A binder for this site on TlyA, a 16S/23S rRNA (cytidine-2'-O)-methyltransferase from Alphaproteobacteria, has to deal with mixed chemistry. Its helices and strands present aromatic and aliphatic side chains alongside charged ones, and any polar group that gets covered needs a partner to make up for the water it loses. The binder here is a nanobody of 125 residues, numbered sequentially along each chain rather than by an antibody scheme.

Target sequence: MAAAKLKIRLDELLVERGLAESRNQAKSFILAGNVFSNENRLEKVGKIVDYDVPLVIKGKDHVWVSRGGVKIDYAISYFGFDIGERVCLDLGASTGGFTHVLIERGAKKVYAVDVGYGQLDWKIRNSAEVIVLERTNARFLTSTEIPEPISFLCCDASFISLTKILPNSMGLVDSGGILLALVKPQFELDKKLVGKNGIIKDSSKHQLVCEKIYDWLDSFPNWSPIGIIESPIKGAKGNTEFFIAASKL

Starting nanobody: QVQLVESGGGLVQAGGSLRLSCAASGSDSILFTMGWYRQAPGKQRELVAAITFNGKTNYADSVKGRFTISRGNAKNTVYLQMNSLSVEDTAVYYCAAANAFDRFLVADEDFYDYWGQGTQVTVSS

A model of the two together, with the target as the first chain:
């Protein structure tokens, strides 16, 4: 060997040590916050490290309790929403991916609503900011369950149209509040149009759904749609999903 | 990869009309916003008109009332009808598209993800 290798890029080293199969995979692990040296998170792909630095990959390609966190974190950043000190309502909380992001972004309080029971990650359930409303059908929420105005409403519901699940909760949102909801085309279309495996690949059907939900939101005199983006990752079974954002006047 | 191809440019006398077309290909994702920018020699590129997936339009003040943007039935083609052209309309016209809709960013050049090569429009006096 002509010279000892003393320093190396982090992404290259992950591949050389067999911790990643490719530099692209290594970059994914680093950007997802999964790469550690001792207890220190290494977050820069091109960071120059000692060749003998201790490295470990901690499991997941993201830091959220679920992939839902990846979805909403991207959308909040895209639209530039400030979550700090907001009272938030999370419809369809499940394991708590959305709630987790809201906490980390400085939410004052998060009402985490789910029809199920016991799905919410224990760490999220025990967070001081979180009010857990399990076995609760979000469709019928009132000020009895949510006794204060909401300033940020988000929704990741399955098996129900946004037009059914959102109206009562939208009524709980104060003026200047934000709605950020996941549009799942497979749950918005007529059953006949979805196909046997529950996957919609047709972009014209995606557009039809986005138009439907946009027009529905715009029909409320006190709500104004802000925008629509494609979710950065696919949903269950590989379905394409979208976020819609709106503000309450 | 999405490709935008403009057509319909050319030479026209002042007071005349032209219709520009832009066809998008290679996208599996919805192009929620499409539009036209133009760049005259020595000037910054500027928004001319934009249209959203649901048909809402936005126009630069300089073209309002003279230009009309529309989308084709399949929503992968956008048109710019340019009437009452003047010498000041001489520019390279670019088609632009985004995989997003945001009502506040329609005029922001950095909002658009895809750009065509441009088509020359020359208005003679």
């Amino acid at each position: 060997m002509a010279a000892a290798k003393l320093k190396i890029r982090l992404d290259e080293l992950l591949v050389e040590r067999g911790l990643a199969e490719s530099r692209n995979q290594a970059k994914s692990f680093i950007l997802a916050g999964n790469v550690f040296s001792n207890e220190n998170r290494l977050e820069k792909v091109g960071k120059i490290v000692d060749y003998d630095v201790p490295l470990v990959i901690k499991g997941k390609d993201h830091v959220w309790v679920s992939r839902g966190g990846v979805k909403i974190d991207y959308a909040i950043s895209y639209f530039g929403f400030d979550i700090g000190e907001r009272v938030c309502l999370d419809l369809g909380a499940s394991t708590g991916g959305f709630t987790h992001v809201l906490i980390e972004r400085g939410a004052k309080k998060v009402y985490a609503v789910d029809v199920g029971y016991g799905q919410l990650d224990w760490k999220i359930r025990n967070s001081a900011e979180v009010i857990v409303l399990e076995r609760t059908n979000a469709r019928f929420l009132t000020s009895t369950e949510i006794p204060e105005p909401i300033s940020f409403l988000c929704c990741d519901a399955s098996f129900i149209s946004l037009t059914k699940i959102l109206p009562n909760s939208m009524g709980l949102v104060d003026s200047g509040g934000i709605l950020l909801a996941l549009v799942k085309p497979q749950f918005e279309l007529d059953k006949k149009l979805v196909g046997k495996n529950g996957i919609i690949k047709d972009s014209s059907k995606h557009q039809l759904v986005c138009e439907k939900i946009y027009d529905w939101l715009d029909s409320f005199p006190n709500w104004s749609p802000i925008g629509i983006i494609e979710s950065p990752i696919k949903g269950a079974k590989g379905n394409t999903e979208f976020f819609i954002a709106a503000s309450k006047l | 990869q999405v490709q935008l191809v403009e057509s319909g440019g050319g030479l026209v006398q002042a007071g005349g009309s032209l219709r520009l077309s832009c066809a998008a290909s290679g996208s599996d994702s919805i192009l929620f916003t499409m539009g036209w920018y133009r760049q005259a020699p020595g000037k910054q590129r500027e928004l001319v008109a934009a249209i959203t997936f649901n048909g809402k339009t936005n126009y630069a003040d300089s073209v309002k009332g003279r230009f009309t943007i529309s989308r084709g039935n399949a929503k992968n083609t956008v048109y710019l009808q340019m009437n009452s052209l003047s010498v000041e309309d001489t520019a390279v016209y670019y088609c632009a598209a985004a995989n997003a809709f945001d009502r506040f960013l329609v005029a922001d050049e950095d909002f658009y993800d895809y750009w065509g090569q441009g088509t020359q429009v020359t208005v003679s006096s």

All structures and all effects of sequence changes are computed, not measured. Each variant is built on the reference, the best design up to that point, and compared with it. Replacements are always in the binder, and the starting nanobody is the first reference.

In the F53Y + R103Q variant, predicted binding is far weaker than in the reference. The binder's F53, in CDR2, normally rests against target C210, E211, Y214 and I228, while its R103, in CDR3, hydrogen-bonds along the target strand from S224 to I226. The variant cannot be placed reliably on the target, so its contacts are unknown and the loss cannot be divided between the replacements. Neither is kept.

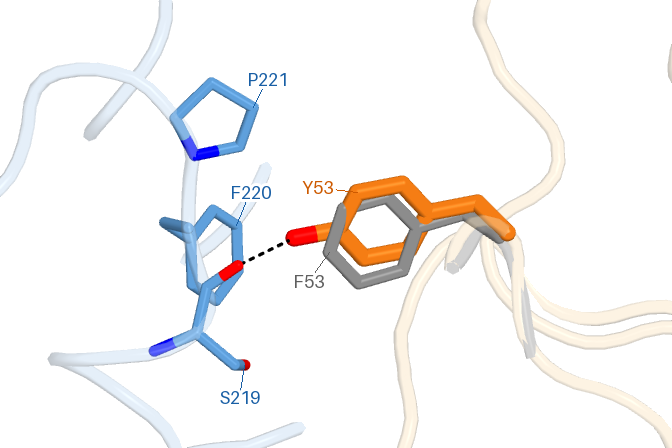
F53Y near target S219, F220 and P221, with the old binder laid onto the new pose, the old side chain in gray, the new one in orange and target residues in blue. The close-ups each come from a single predicted structure, whose polar contacts are dashed; the text follows the consensus of the predictions, so the two can differ.

I30V, compared with the reference, is predicted to enhance affinity. In CDR1, the isoleucine lies against target H206, Q207 and F242. Valine keeps these and adds target S203, while binder F53 gains target Q207 and binder F101 settles against target I228. Being shorter by a carbon may let the neighboring loops seat more closely. I30V joins the reference.

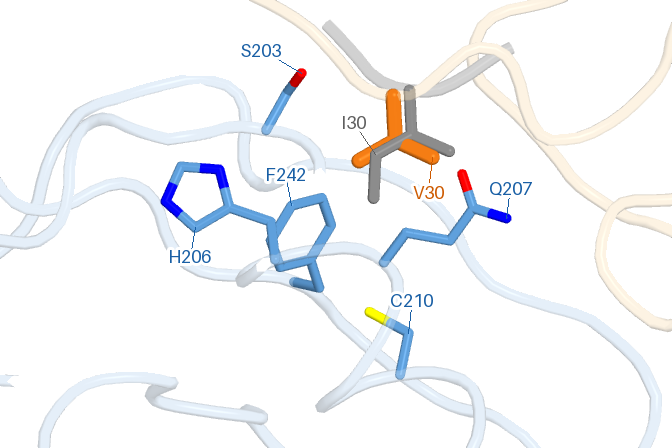
I30V with target S203, H206, Q207, C210 and F242.

For D102W + D108R, both in CDR3, the predicted effect on binding is favorable. Binder D102 only grazes target Y78, F79, I226 and G227, whereas tryptophan packs against Y78, F79 and I226. Binder position 108 makes no lasting contact with either side chain. An indole should suit this aromatic and aliphatic patch better than a carboxylate, which makes D102W the likelier cause, though it is not tested alone. Both replacements are carried forward.

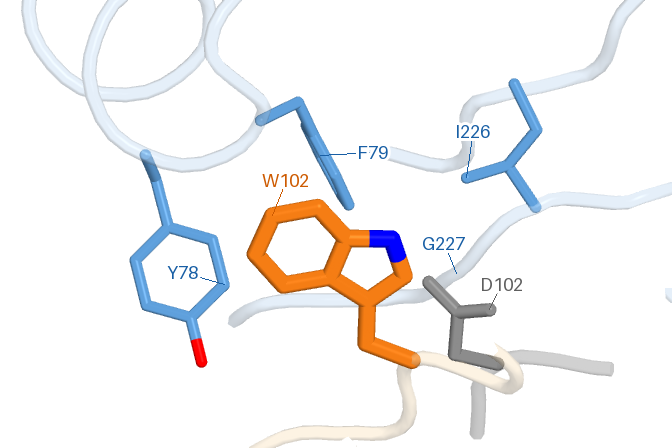
D102W with target Y78, F79, I226 and G227.

The N54S + D110N variant is modelled as binding far more weakly than the reference. In CDR2, serine lies against target Y214, which the asparagine only brushes. In CDR3, the aspartate's faint contact with target R9 and G46 disappears, and elsewhere binder F53 loses target Q207. These small shifts do not explain so large a drop. The reference stays as it is.

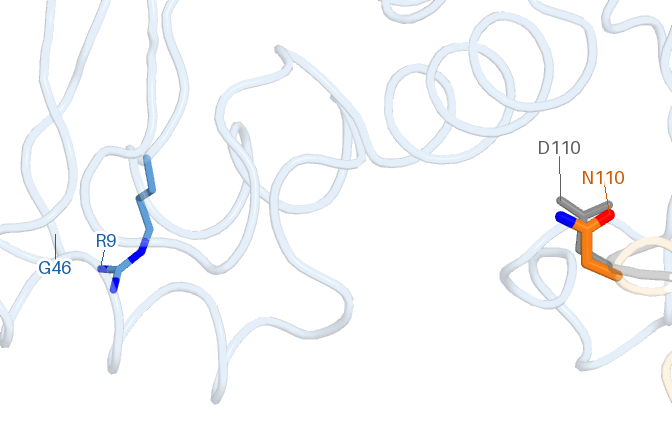
D110N with target R9 and G46.

F53Y on its own is predicted to reduce affinity sharply. The reference phenylalanine sits among target Q207, C210, E211, Y214 and I228, between helix and strand, and with tyrosine no dependable binding arrangement emerges. The only difference is a hydroxyl, which probably finds either too little room or no hydrogen-bond partner there. This replacement could account for the F53Y + R103Q result by itself, although that does not show R103Q to be harmless. Phenylalanine stays.

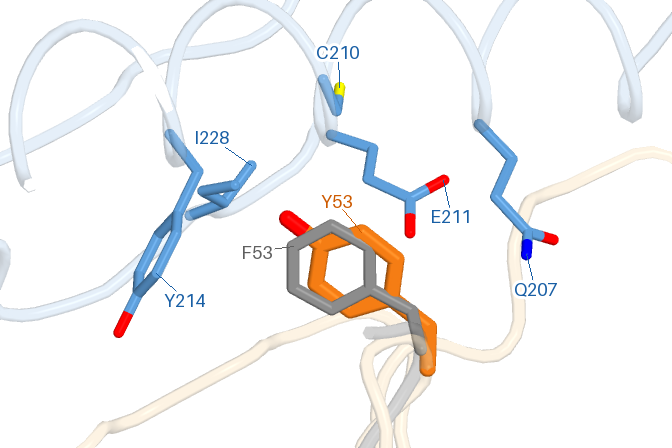
F53Y with target Q207, C210, E211, Y214 and I228.

For N54G, the computed verdict on binding is unfavorable. Glycine, like asparagine, only skims target Y214, but binder V30 loses target S203 and binder D113 loses a backbone hydrogen bond to target R23. The local contact offers no explanation. Asparagine may help hold CDR2 in shape, which would also fit the variant containing N54S. It is retained.

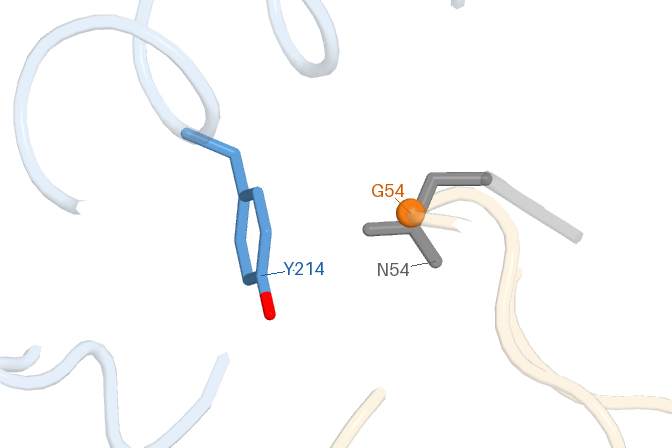
N54G beside target Y214.

In the K56E + A100S variant, the predicted hold on the target is far weaker than in the reference. In CDR2, glutamate hydrogen-bonds to target Y214, where lysine has only glancing contact with Y214 and D218. In CDR3, serine keeps alanine's packing against target Y78, hydrogen-bonds to it and reaches target I229. Binder R103 also gains a hydrogen bond to target Y214, but binder F101 loses target I226 and binder Y112 loses its backbone hydrogen bond to target R9.

New hydrogen bonds need not repay the cost of taking polar groups out of water, and a glutamate near target D218 may be repelled. Either replacement could be responsible, and both are dropped.

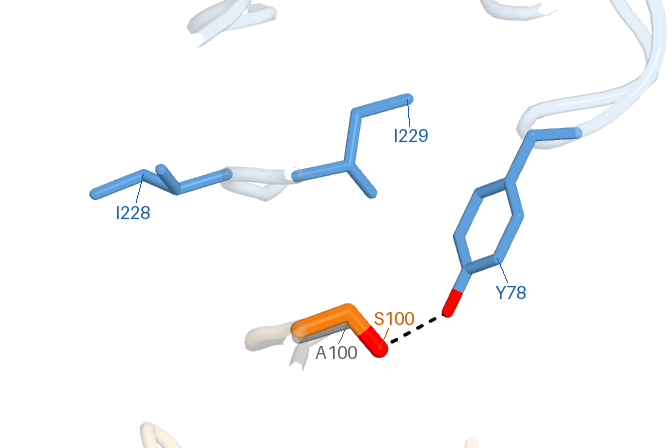
A100S with target Y78, I228 and I229.

F101Y + R108E is predicted to leave affinity about where the reference has it. Binder F101, in CDR3, lies over target Y214, I226, G227 and I228 and pairs its backbone with that of I228. Tyrosine keeps most of this, giving up I226 and adding a hydrogen bond to Y214. Binder position 108 still has no stable partner after the charge reversal, which suggests that its charge matters little. The reference is unchanged.

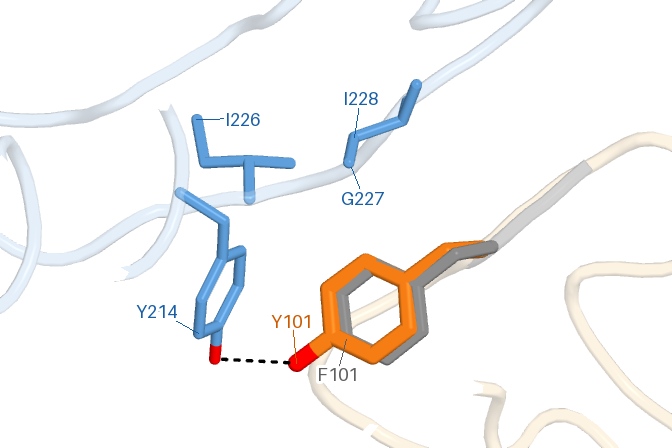
F101Y with target Y214, I226, G227 and I228.

For F32R + F101S, the binding prediction is strongly unfavorable. In the reference, binder F32 in CDR1 covers target C210, I228 and F242, and binder F101 covers the adjoining surface from target Y214 across to I228. The variant has no trustworthy placement. Putting a charge on a nonpolar patch while removing a neighboring ring plausibly disrupts the center of the interface, though the two effects cannot be separated. Both phenylalanines stay.

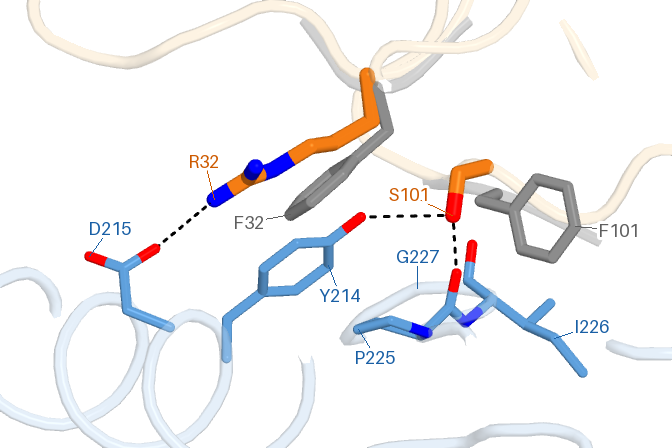
F32R + F101S near target Y214, D215, P225, I226 and G227, with the old binder laid onto the new pose.

With F101R + W102R, binding is expected to be far weaker than in the reference. The original rings together span target Y214, the I226 to I228 stretch, Y78 and F79. With arginines, the binder's position is too uncertain to read contacts from. Arginine is large too, but its charge is costly to bury, so bulk alone is probably not enough here. The variant is set aside.

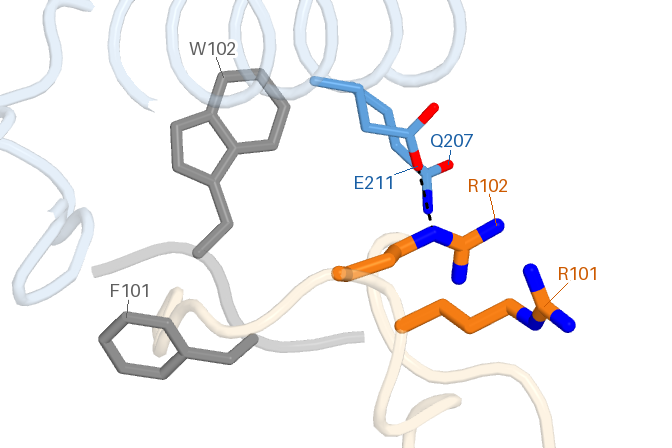
F101R + W102R near target Q207 and E211, with the old binder laid onto the new pose.

W102V + D113W, compared with the reference, is predicted to reduce affinity. Valine still meets target Y78 and F79 but falls short of I226. Binder D113, in CDR3, forms salt bridges with target R9 and K27 and a backbone hydrogen bond to R23, despite the like charge of target D11 nearby. Tryptophan gives these up for marginal contact with target Y74 and Y78. Binder A100 gains target I229, while binder F101 and Y112 lose target I226 and R9, respectively. Lost charge pairing and reduced packing may both contribute, and neither replacement is kept.

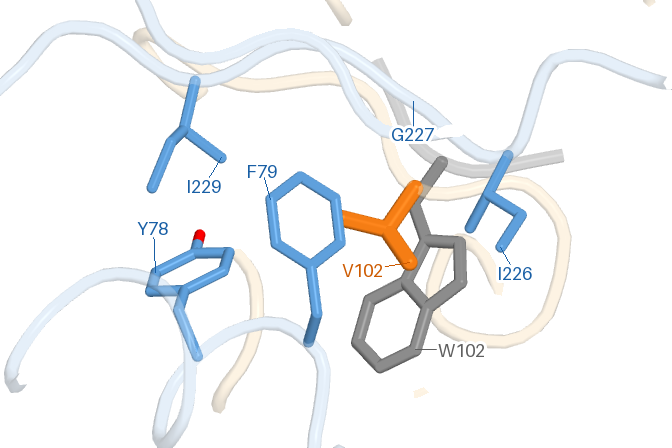
W102V with target Y78, F79, I226, G227 and I229.

The computed binding verdict on F53T + R103I is strongly unfavorable. Threonine touches target Q207 and E211 and hydrogen-bonds to E211, but lacks the ring's contacts with C210, Y214 and I228. Isoleucine keeps the backbone pairing with target I226, yet cannot make arginine's hydrogen bonds to S224 and the P225 backbone. Binder F101 also slips off target I226. Each replacement removes interactions, so neither can be singled out, and the reference stands.

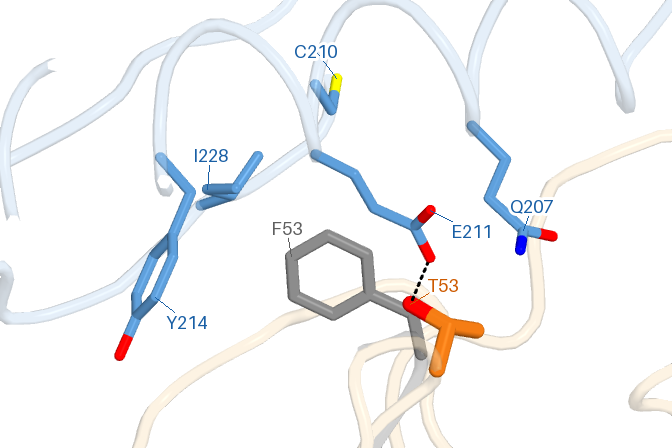
F53T with target Q207, C210, E211, Y214 and I228.

In the N99L + L105R variant, predicted binding is stronger than in the reference. Both positions are in CDR3. Binder N99 hardly reaches target I229 and E230, whereas leucine leans on target R23, perhaps using the nonpolar stretch of that side chain. Binder Y114 also comes against target R23, and binder D110 gains a backbone hydrogen bond to target R9. Binder position 105 has no persistent contact before or after, so the contacts point to N99L without proving its role. Both replacements enter the reference.

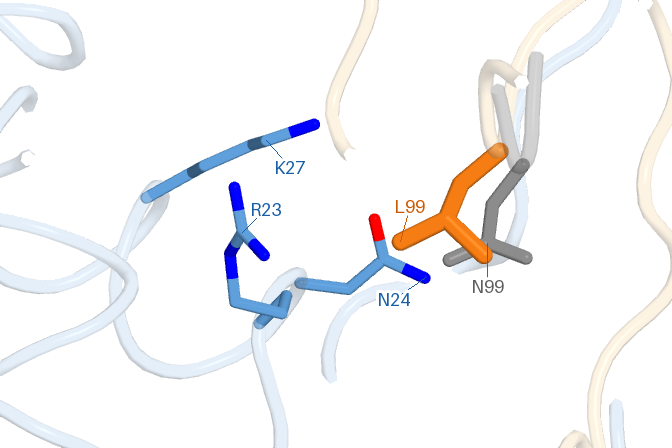
N99L with target R23, N24 and K27.

F101Y alone is predicted to roughly preserve the reference's affinity. Tyrosine retains the packing against target Y214, I226, G227 and I228 and the backbone pairing with I228, and adds a hydrogen bond to Y214. Unlike binder position 53, this position appears to accommodate a hydroxyl, though with no clear gain. The reference keeps phenylalanine.

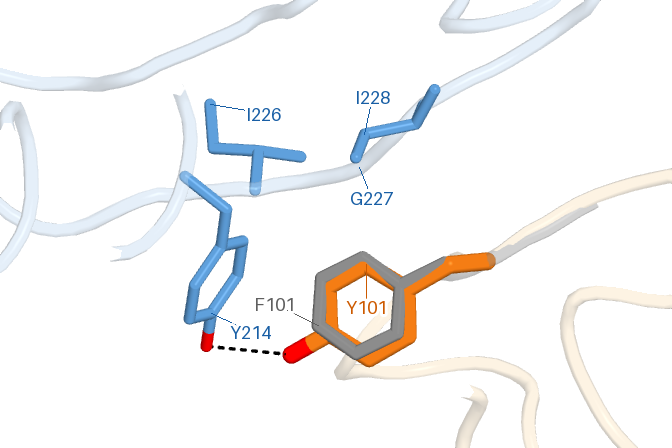
F101Y with target Y214, I226, G227 and I228.

The best design overall carries I30V + N99L + D102W + L105R + D108R. It is predicted to bind far better than the starting nanobody, and its interface is modelled with confidence.

Final sequence: QVQLVESGGGLVQAGGSLRLSCAASGSDSVLFTMGWYRQAPGKQRELVAAITFNGKTNYADSVKGRFTISRGNAKNTVYLQMNSLSVEDTAVYYCAAALAFWRFRVAREDFYDYWGQGTQVTVSS

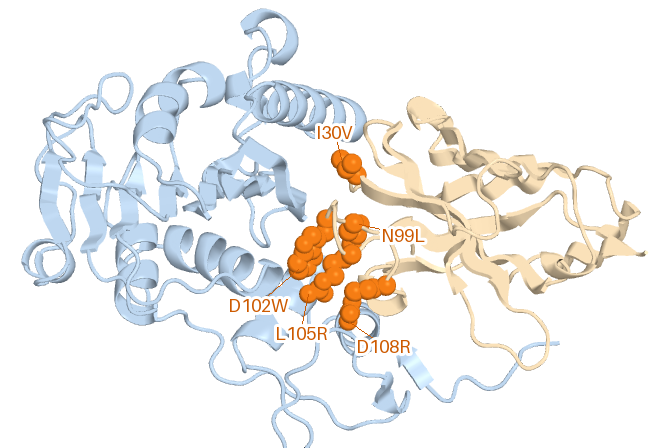
The whole final complex, with the target in pale blue, the binder in pale orange and the side chains that differ from the start as orange spheres.

The predictions favor a binder that lays aromatic rings over the target surface around C210, Y214, I228 and F242. Binder F32, F53 and F101 supply them. The evidence is most direct for position 53, where phenylalanine is strongly preferred to tyrosine, while position 101 accepts either. Beside this core, valine is favored over isoleucine at binder position 30. On the evidence of paired replacements, tryptophan at binder position 102 suits target Y78 and F79, and leucine at 99 suits target R23.

The favored designs also keep a set of polar contacts. Binder residues 101 and 103 pair their backbones with the target strand, binder R103 hydrogen-bonds to target S224 and P225, and binder D113 offers a negative charge to target R9, R23 and K27. Asparagine is preferred at binder position 54 despite its slight contact, while positions 105 and 108 make no steady contribution to the contacts. The predictions argue against trading the core rings for charged or small polar side chains, and against counting on an extra hydrogen bond to improve binding, especially when packing is lost with it.